Designing a minibinder for a Megasphaera sensor histidine kinase

The target is a two-component system sensor histidine kinase from Megasphaera, possibly just one domain of it: MKTSSTRRSLIALARRILHSYFASSSLDLLLAYLAPDVVWLGAGREMSAEGRQRVGDIFRASANRLIPCVMSQETYRAKELTEDLWLVEGSCQLRADSSYKVYLQEYQRCTFIFTVKKRLSQLYHRFGVTNRTSLIHKFKGKA

The starting design is an 80-residue minibinder: MGGFGPNFLLQLAFAKKPKDMLDYIKERFKNASLEELKAAYEYIKAVYERNKNGKYFSKAWSKAFKDAMEFLAELIKEKQ

In silico complex, binder last:
């Protein structure tokens, strides 16, 4: 078992997902890592959904309403919750100022629950989100 | 100072229905400063322009974005 290697890999994955979504307006990586039983909890009262299809549909709609952002002041933390479950938190400042004269800056904190499986045939997902973060789950098993 | 608070990008991105987005904009900015109104207008315009030629906005979403821009533009005129 390589706990430090797993921690670094999951942080790198969370960073790639966030950059793909916020900086590149791409859902490819995010959607690829949604588990069948994912639970998404966003920052707003009505921002919740369960299941890969429903969560995927919500995020597909969301991408059309976001302008690519510059991400700065990034911090990432990871904690092993159980043998198979990891919590990863990523936070950053977002700025949407590319081709616009808009000085918008917003702090974002996103929390992921990743499952690292010993076998790829078993995937489980869990969410835990504060009132200011979107939670994205991914299960990945290693045999 | 700076920005519209922690939820503007997510509220705009994850609104479930066109009316929900429009209602959010009207409530959030009804008493906003001229600076906030102009920043919100330009961001919403950018989202609209990014989507109108790709034909990914439904008629209802396109109308909601236009209505939001009109609402903000009217408030901007009132404060200038």
């Amino acid at each position: 078992m390589k706990t430090s290697s797993t921690r670094r890999s999951l942080i790198a994955l969370a960073r790639r997902i966030l950059h793909s979504y916020f900086a590149s307006s791409s859902l490819d990586l995010l959607l690829a890592y949604l588990a069948p039983d994912v639970v998404w909890l966003g920052a707003g009262r009505e921002m919740s959904a369960e299941g890969r299809q429903r969560v995927g549909d919500i995020f597909r709609a969301s991408a059309n309403r976001l302008i690519p952002c510059v991400m700065s002041q990034e911090t990432y933390r990871a904690k092993e919750l159980t043998e198979d479950l990891w919590l990863v938190e990523g936070s950053c400042q977002l700025r949407a100022d590319s081709s616009y004269k808009v000085y918008l800056q917003e702090y974002q904190r996103c929390t992921f629950i990743f499952t690292v499986k010993k076998r790829l045939s078993q995937l489980y997902h869990r969410f835990g989100v504060t009132n200011r973060t979107s939670l994205i789950h991914k299960f990945k098993g290693k045999a | 100072m700076g920005g519209f608070g922690p939820n503007f990008l997510l509220q705009l991105a994850f609104a479930k229905k066109p009316k929900d987005m429009l209602d959010y904009i009207k409530e959030r900015f009804k008493n906003a400063s001229l600076e906030e109104l102009k920043a919100a207008y330009e961001y919403i315009k950018a989202v609209y322009e990014r989507n109108k030629n790709g034909k990914y906005f439904s008629k209802a979403w396109s109308k909601a974005f236009k209505d939001a821009m009109e609402f903000l533009a009217e408030l901007i005129k009132e404060k200038q």

In the starting model, the binder's first helix lies against a largely hydrophobic target surface that includes Trp40, Met47, Ile58, Phe59 and Leu104. Target Glu106 hydrogen-bonds to the backbone at the beginning of this helix, and target Arg65 does so at its end. The binder's third helix covers a neighboring patch around target Ile67 and Tyr100.

All structures and binding effects here are computed estimates, and none has been tested experimentally. Each trial modifies the baseline, meaning the best design so far, and is compared with it.

1. F8L, A13P and K16R are made together. Binder Phe8 rests on target Leu104, and binder Lys16 on target Glu46. Binder Ala13, in the first helix, touches target Ser62 and Leu66 while its backbone bonds to target Arg65. The modelled interaction gets much weaker, and the binder can no longer be placed reliably. Proline may distort the helix, although the three effects cannot be separated here.

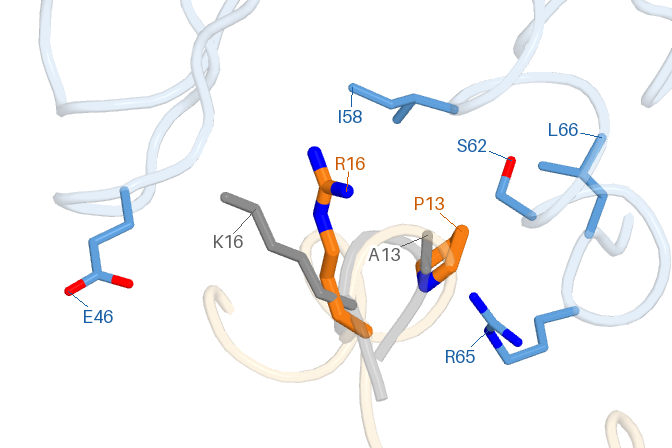
A13P and K16R are shown with old side chains in gray, new ones in orange, and target Glu46, Ser62, Arg65 and Leu66 in blue. Dashes in these pictures mark polar contacts in a single prediction; some don't hold up in repeat predictions, and the text doesn't count them.

2. K16P changes the loop residue touching target Glu46, while E42D and Y43I alter the third helix. Binder Glu42 only grazes target Val102, whereas binder Tyr43 contacts target Ile67, Ala96 and Leu104 and hydrogen-bonds to the Ile67 backbone. The variant scores below the baseline. In a shifted pose, the new Asp42 bonds to target Ser99, but Ile43 loses both interactions with target Ile67. The shorter side chain's lost reach may outweigh the polar gains.

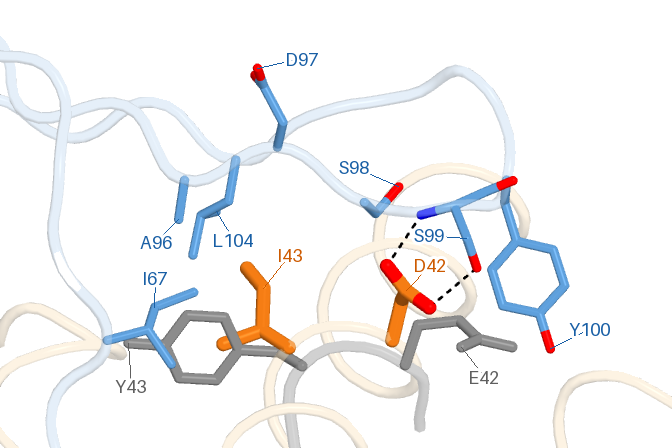
Y43I and E42D appear with target Ile67, Ala96, Ser99, Tyr100 and Leu104.

3. A15P replaces the binder alanine just past the first helix, whose backbone hydrogen-bonds to target Arg65. This single substitution is predicted to impair binding severely. No dependable pose emerges. Proline restricts backbone geometry and has no amide hydrogen, so it plausibly disrupts the turn that presents this backbone to the arginine.

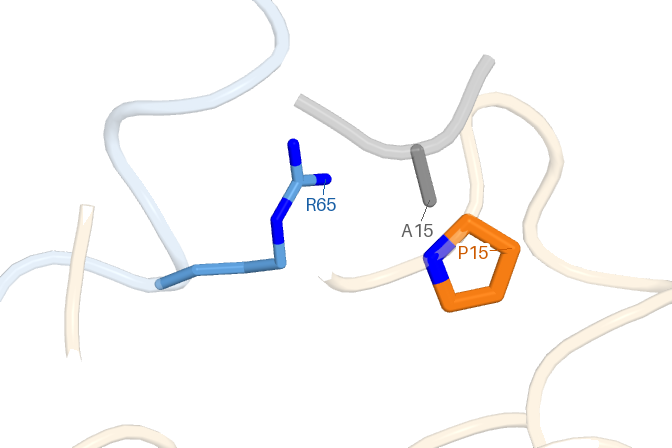
A15P is shown beside target Arg65.

4. A13I, Y43E and R50N span two helices. Binder Ala13 sits against target Ser62 and Leu66, binder Tyr43 covers the patch around target Ile67, and binder Arg50 touches target Pro68 and bonds to target Ser25. The combination scores far below the baseline and yields no trustworthy complex. Crowding at position 13 and a charge on a hydrophobic patch at position 43 are both reasonable suspects.

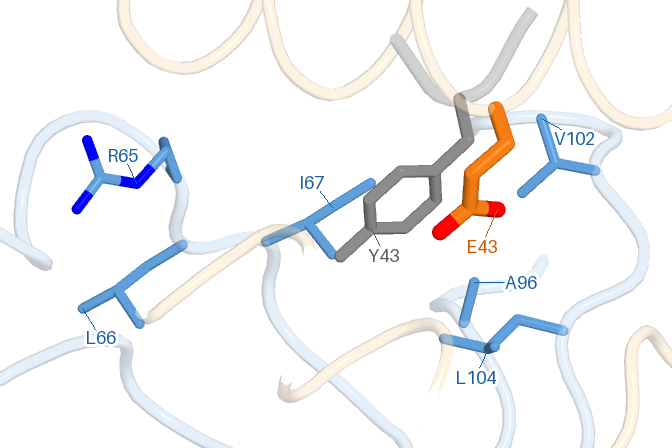
Y43E is drawn among target Ile67, Ala96, Val102 and Leu104.

5. F65Q swaps a ring in the binder's fourth helix, lying against target Arg65, for a polar amide. Predicted binding is essentially unchanged, and the baseline stays. The glutamine hardly reaches the arginine, and a few contacts come and go elsewhere, suggesting that this ring is dispensable.

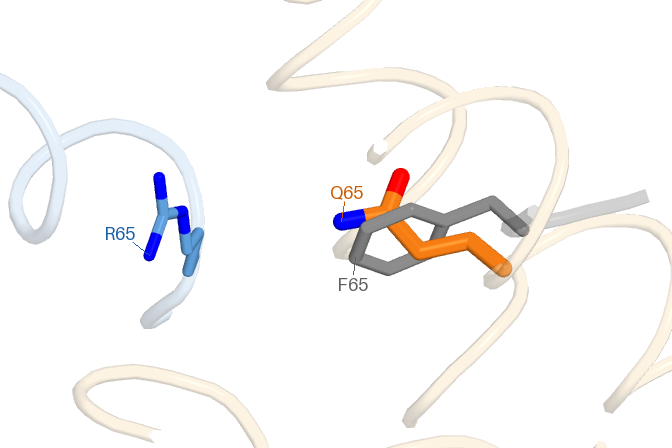
Binder substitution F65Q is shown with target Arg65.

6. E42P puts proline into the third helix, where binder Glu42 has only a glancing contact with target Val102. The variant scores level with the baseline and is not kept. Proline makes the same marginal contact. It often disturbs helices, but the model appears to tolerate it at this peripheral position.

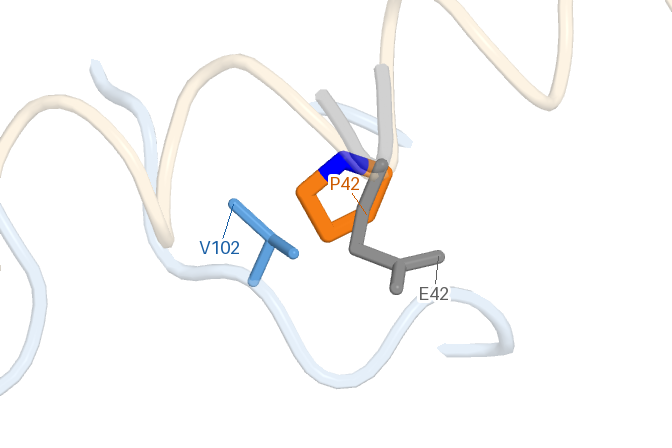
E42P appears next to target Val102.

7. V47T adds a hydroxyl to the third helix, where binder Val47 leans on target Arg65 and Ile67. The modelled interaction stays about as strong, so valine remains. Threonine touches target Arg65 and Leu66. Binder Asn51 gains a hydrogen bond to the target backbone while binder Tyr43 loses one, so the rearrangements around this similarly shaped residue may roughly cancel.

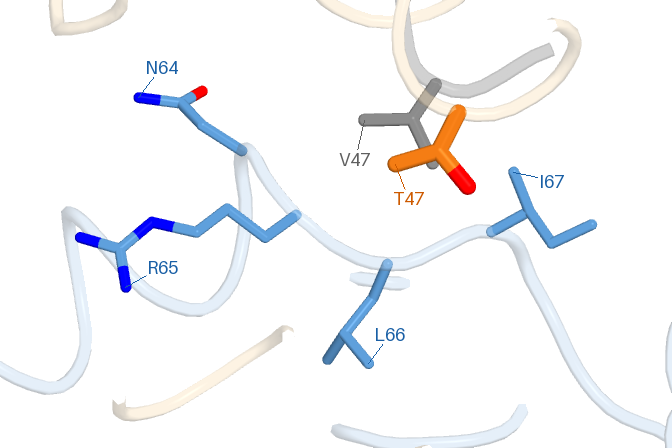
V47T is shown with target Asn64, Arg65, Leu66 and Ile67.

8. N7G removes the side chain of binder Asn7, which precedes the first helix and bonds through its backbone to target Glu106. The substitution is predicted to improve binding and enters the baseline. Glycine itself scarcely touches the target, but neighboring binder Pro6 now settles onto target Ala43, Gly44 and Met47. Glycine's small size and backbone freedom probably let the loop fit more closely.

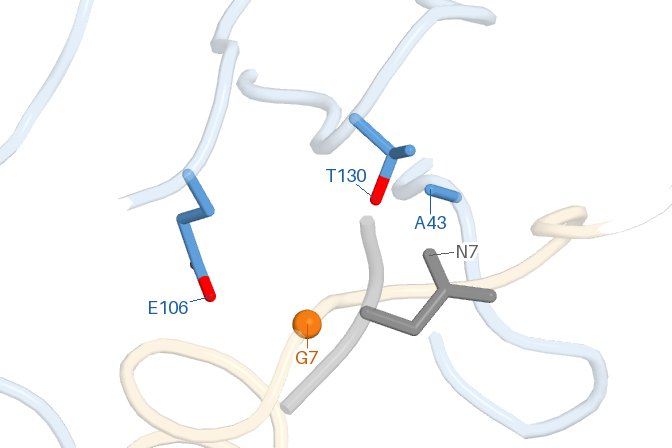
N7G is drawn with target Ala43, Glu106 and Thr130.

9. L10I, A13E and F14Y all fall in the first helix. Binder Leu10 contacts target Phe22 and Gln108, binder Ala13 meets target Ser62, and binder Phe14 occupies a pocket that includes target Tyr21, Trp40 and Phe59. Predicted binding diminishes sharply, with no reliable placement of the binder. Glutamate may be too large and polar for its spot, the tyrosine hydroxyl may suit the pocket poorly, or isoleucine's branching may interfere.

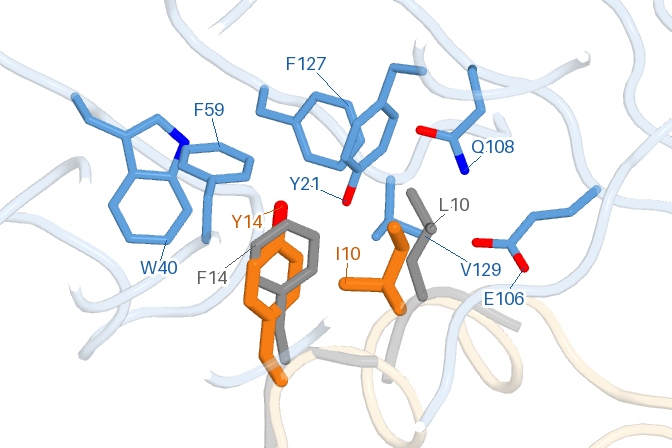
F14Y and L10I appear with target Tyr21, Trp40, Phe59, Glu106 and Gln108.

10. P6L, L12F and F65L come together. Binder Pro6 lies on target Ala43, Gly44, Met47 and Val129, while the binder's Leu12 backbone and Phe65 ring both meet target Arg65. The result scores far below the baseline. The pose moves, Leu6 ends up against target Leu104 and Glu106, and binder residues 8 and 9 lose their backbone bonds to Glu106. Losing proline's rigidity could explain this, though it is not tested alone.

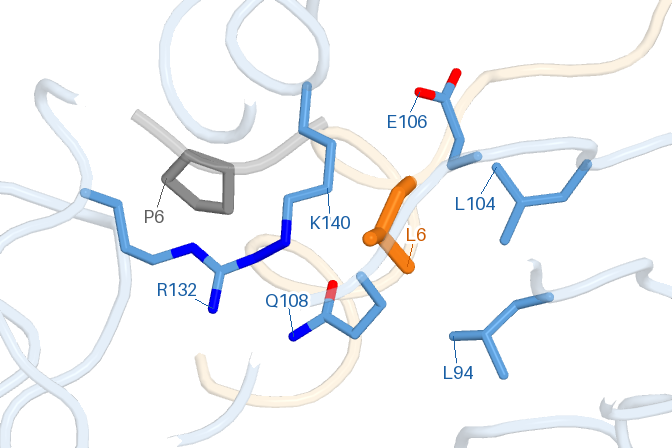
P6L is shown near target Leu104, Glu106 and Gln108, with the old binder laid onto the new pose.

11. P6Y, A13G and E35M replace the binder's loop proline beside target Gly44, its alanine against target Ser62, and a third-helix glutamate with no stable target contact. The modelled interaction becomes far weaker, leaving no credible pose to inspect. Tyrosine may misfit the loop, and glycine may loosen the first helix while removing a useful methyl group.

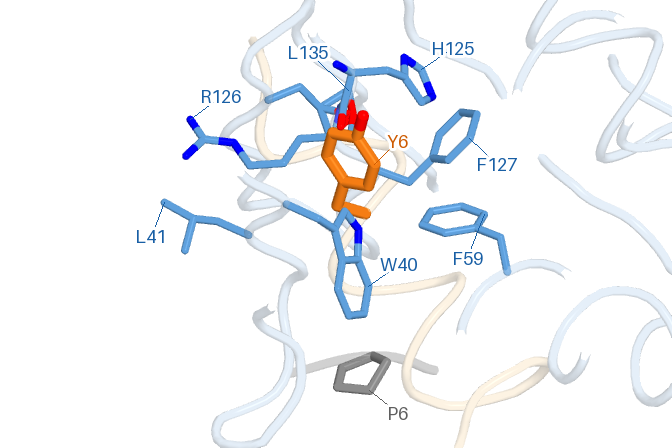
P6Y is shown with target Trp40, Phe59 and Phe127, with the variant laid onto the earlier design's pose.

12. F8L, F14L and A15F redistribute aromatic rings. Binder Phe8 touches target Leu104, binder Phe14 fills the pocket at target Trp40 and Phe59, and binder Ala15 offers its backbone to target Arg65. The set is predicted to impair binding greatly, and no clear binding mode is found. Leucine may underfill the pocket, or a ring at position 15 may crowd the turn.

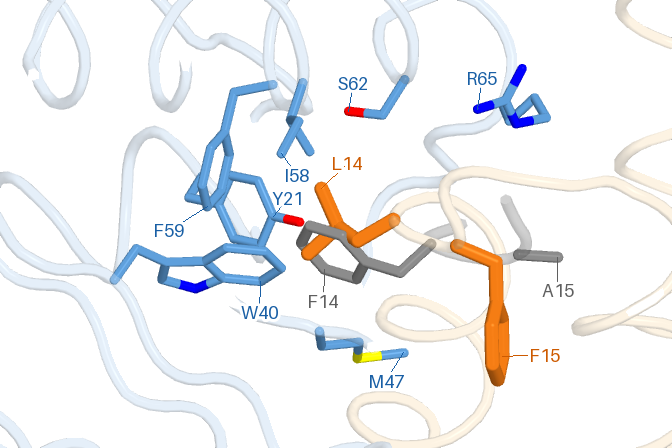
F14L and A15F are drawn with target Trp40, Met47, Ile58, Phe59 and Arg65.

13. L9I, Q11E and R50H involve the first and third helices. Binder Leu9 contacts target Leu104 and Glu106, binder Gln11 brushes target Met47, and binder Arg50 now rests on target Ile67. The variant scores above the baseline, and all three substitutions carry forward. Ile9 and Glu11 keep their predecessors' contacts, while His50 adds packing against target Pro68 and a hydrogen bond to target Tyr100. A compact polar ring plausibly suits that patch, but the gain belongs to the three together.

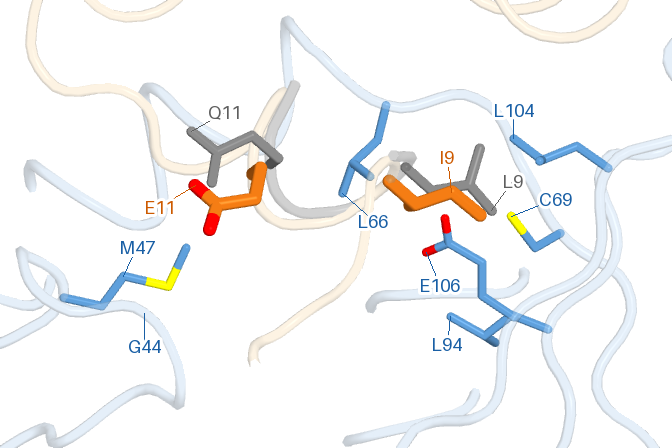
L9I and Q11E appear with target Met47, Leu94, Leu104 and Glu106.

14. F8L is now made alone. Binder Phe8 lies against target Leu104 and bonds through its backbone to target Glu106. The substitution is predicted to boost binding and joins the baseline. Leucine preserves both interactions, and binder Met1 picks up target Lys142, so the local contacts do not explain the gain. The result suggests that the accompanying substitutions caused the losses in trials 1 and 12, although those baselines differ from this one.

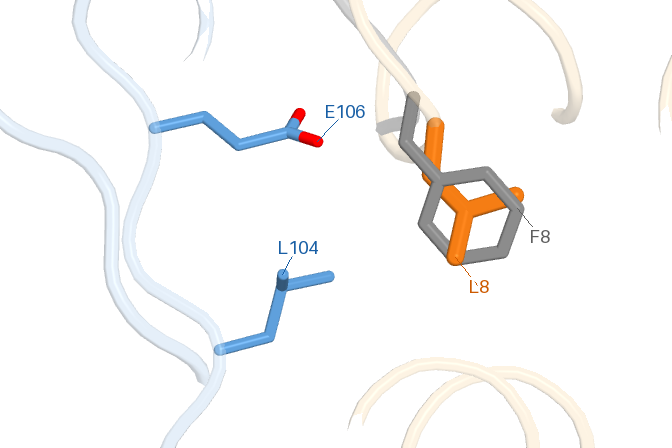
F8L is shown with target Leu104 and Glu106, with the old binder laid onto the new pose.

15. R28P alters the second helix, where binder Arg28 makes no consistent contact with the target. The modelled interaction gets weaker. Proline does not engage the target either, yet binder His50 loses target Pro68 and binder Met1 loses target Lys142. A disturbed supporting helix may be passing its distortion on to the interface.

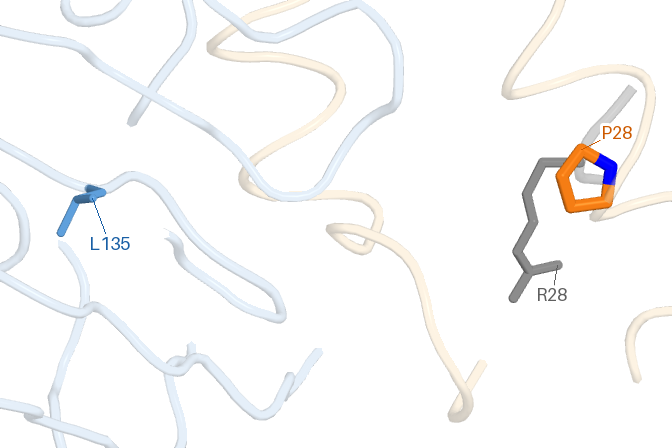
R28P is drawn with target Leu135.

16. G7I places a branched side chain in the loop where binder Gly7 just skims target Glu106. This scores below the baseline. Isoleucine does contact the glutamate, but the pose shifts and binder Pro6 comes away from target Ala43 and Gly44. Together with trial 8, this suggests that a side chain here hinders the seating of the loop.

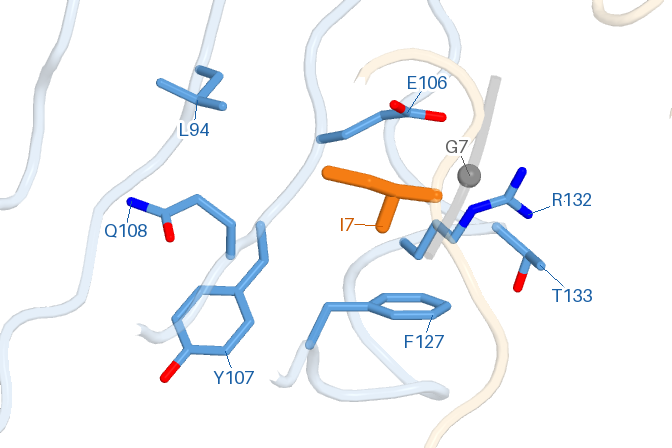
G7I appears with target Glu106, Tyr107, Gln108 and Arg132.

17. I25V shortens binder Ile25, a second-helix residue without a lasting target contact. Predicted binding is about the same, and the baseline is retained. Valine also stays out of the interface, and the fold presumably absorbs the loss of one carbon.

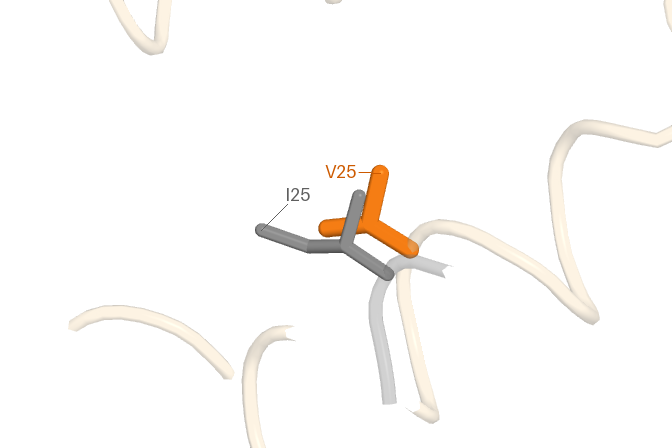
I25V is shown with no target residue close enough to be drawn.

The best design is the one from trial 14, which carries N7G, F8L, L9I, Q11E and R50H. It scores far above the starting design, and its interface is predicted with confidence.

Its sequence is: MGGFGPGLILELAFAKKPKDMLDYIKERFKNASLEELKAAYEYIKAVYEHNKNGKYFSKAWSKAFKDAMEFLAELIKEKQ

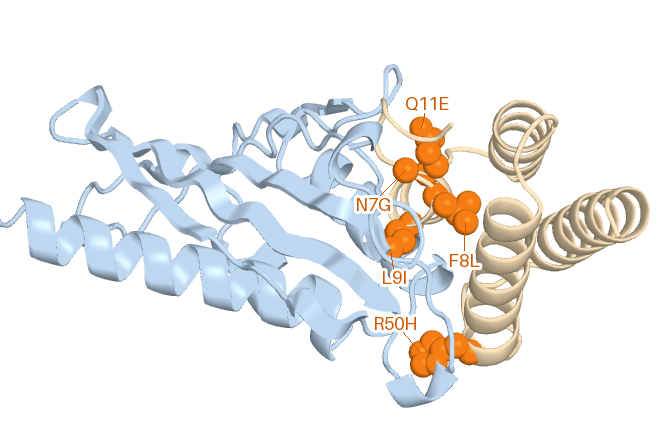
The final complex has the target in pale blue, the binder in pale orange, and the side chains that differ from the start as orange spheres.

The predictions favor a binder whose first helix is held at both ends through its backbone, with residues 8 and 9 bonding to target Glu106 and residues 12, 13 and 15 to target Arg65. Along that helix, binder Leu8 is preferred to phenylalanine against target Leu104, and binder Ile9 and Leu10 supply further aliphatic packing. Small Ala13 fits against target Ser62, and aromatic Phe14 fills the pocket at target Trp40 and Phe59. Both are worth keeping, since every variant altering either scores far lower, though always with other substitutions present.

Ahead of that helix, the models favor binder Pro6 followed by Gly7, which seems to let the proline reach target Ala43 and Gly44. On the third helix, the best design uses Tyr43 and His50, rings with polar groups, to cover the target patch around Ile67, Pro68 and Tyr100, while binder Asn51 bonds to the target backbone. Binder positions 25, 42, 47 and 65 each tolerate the one substitution tested there alone.

The predictions argue against a bulky residue at binder position 7, against proline at 15 or 28 and, less certainly, against replacing Pro6 or Tyr43.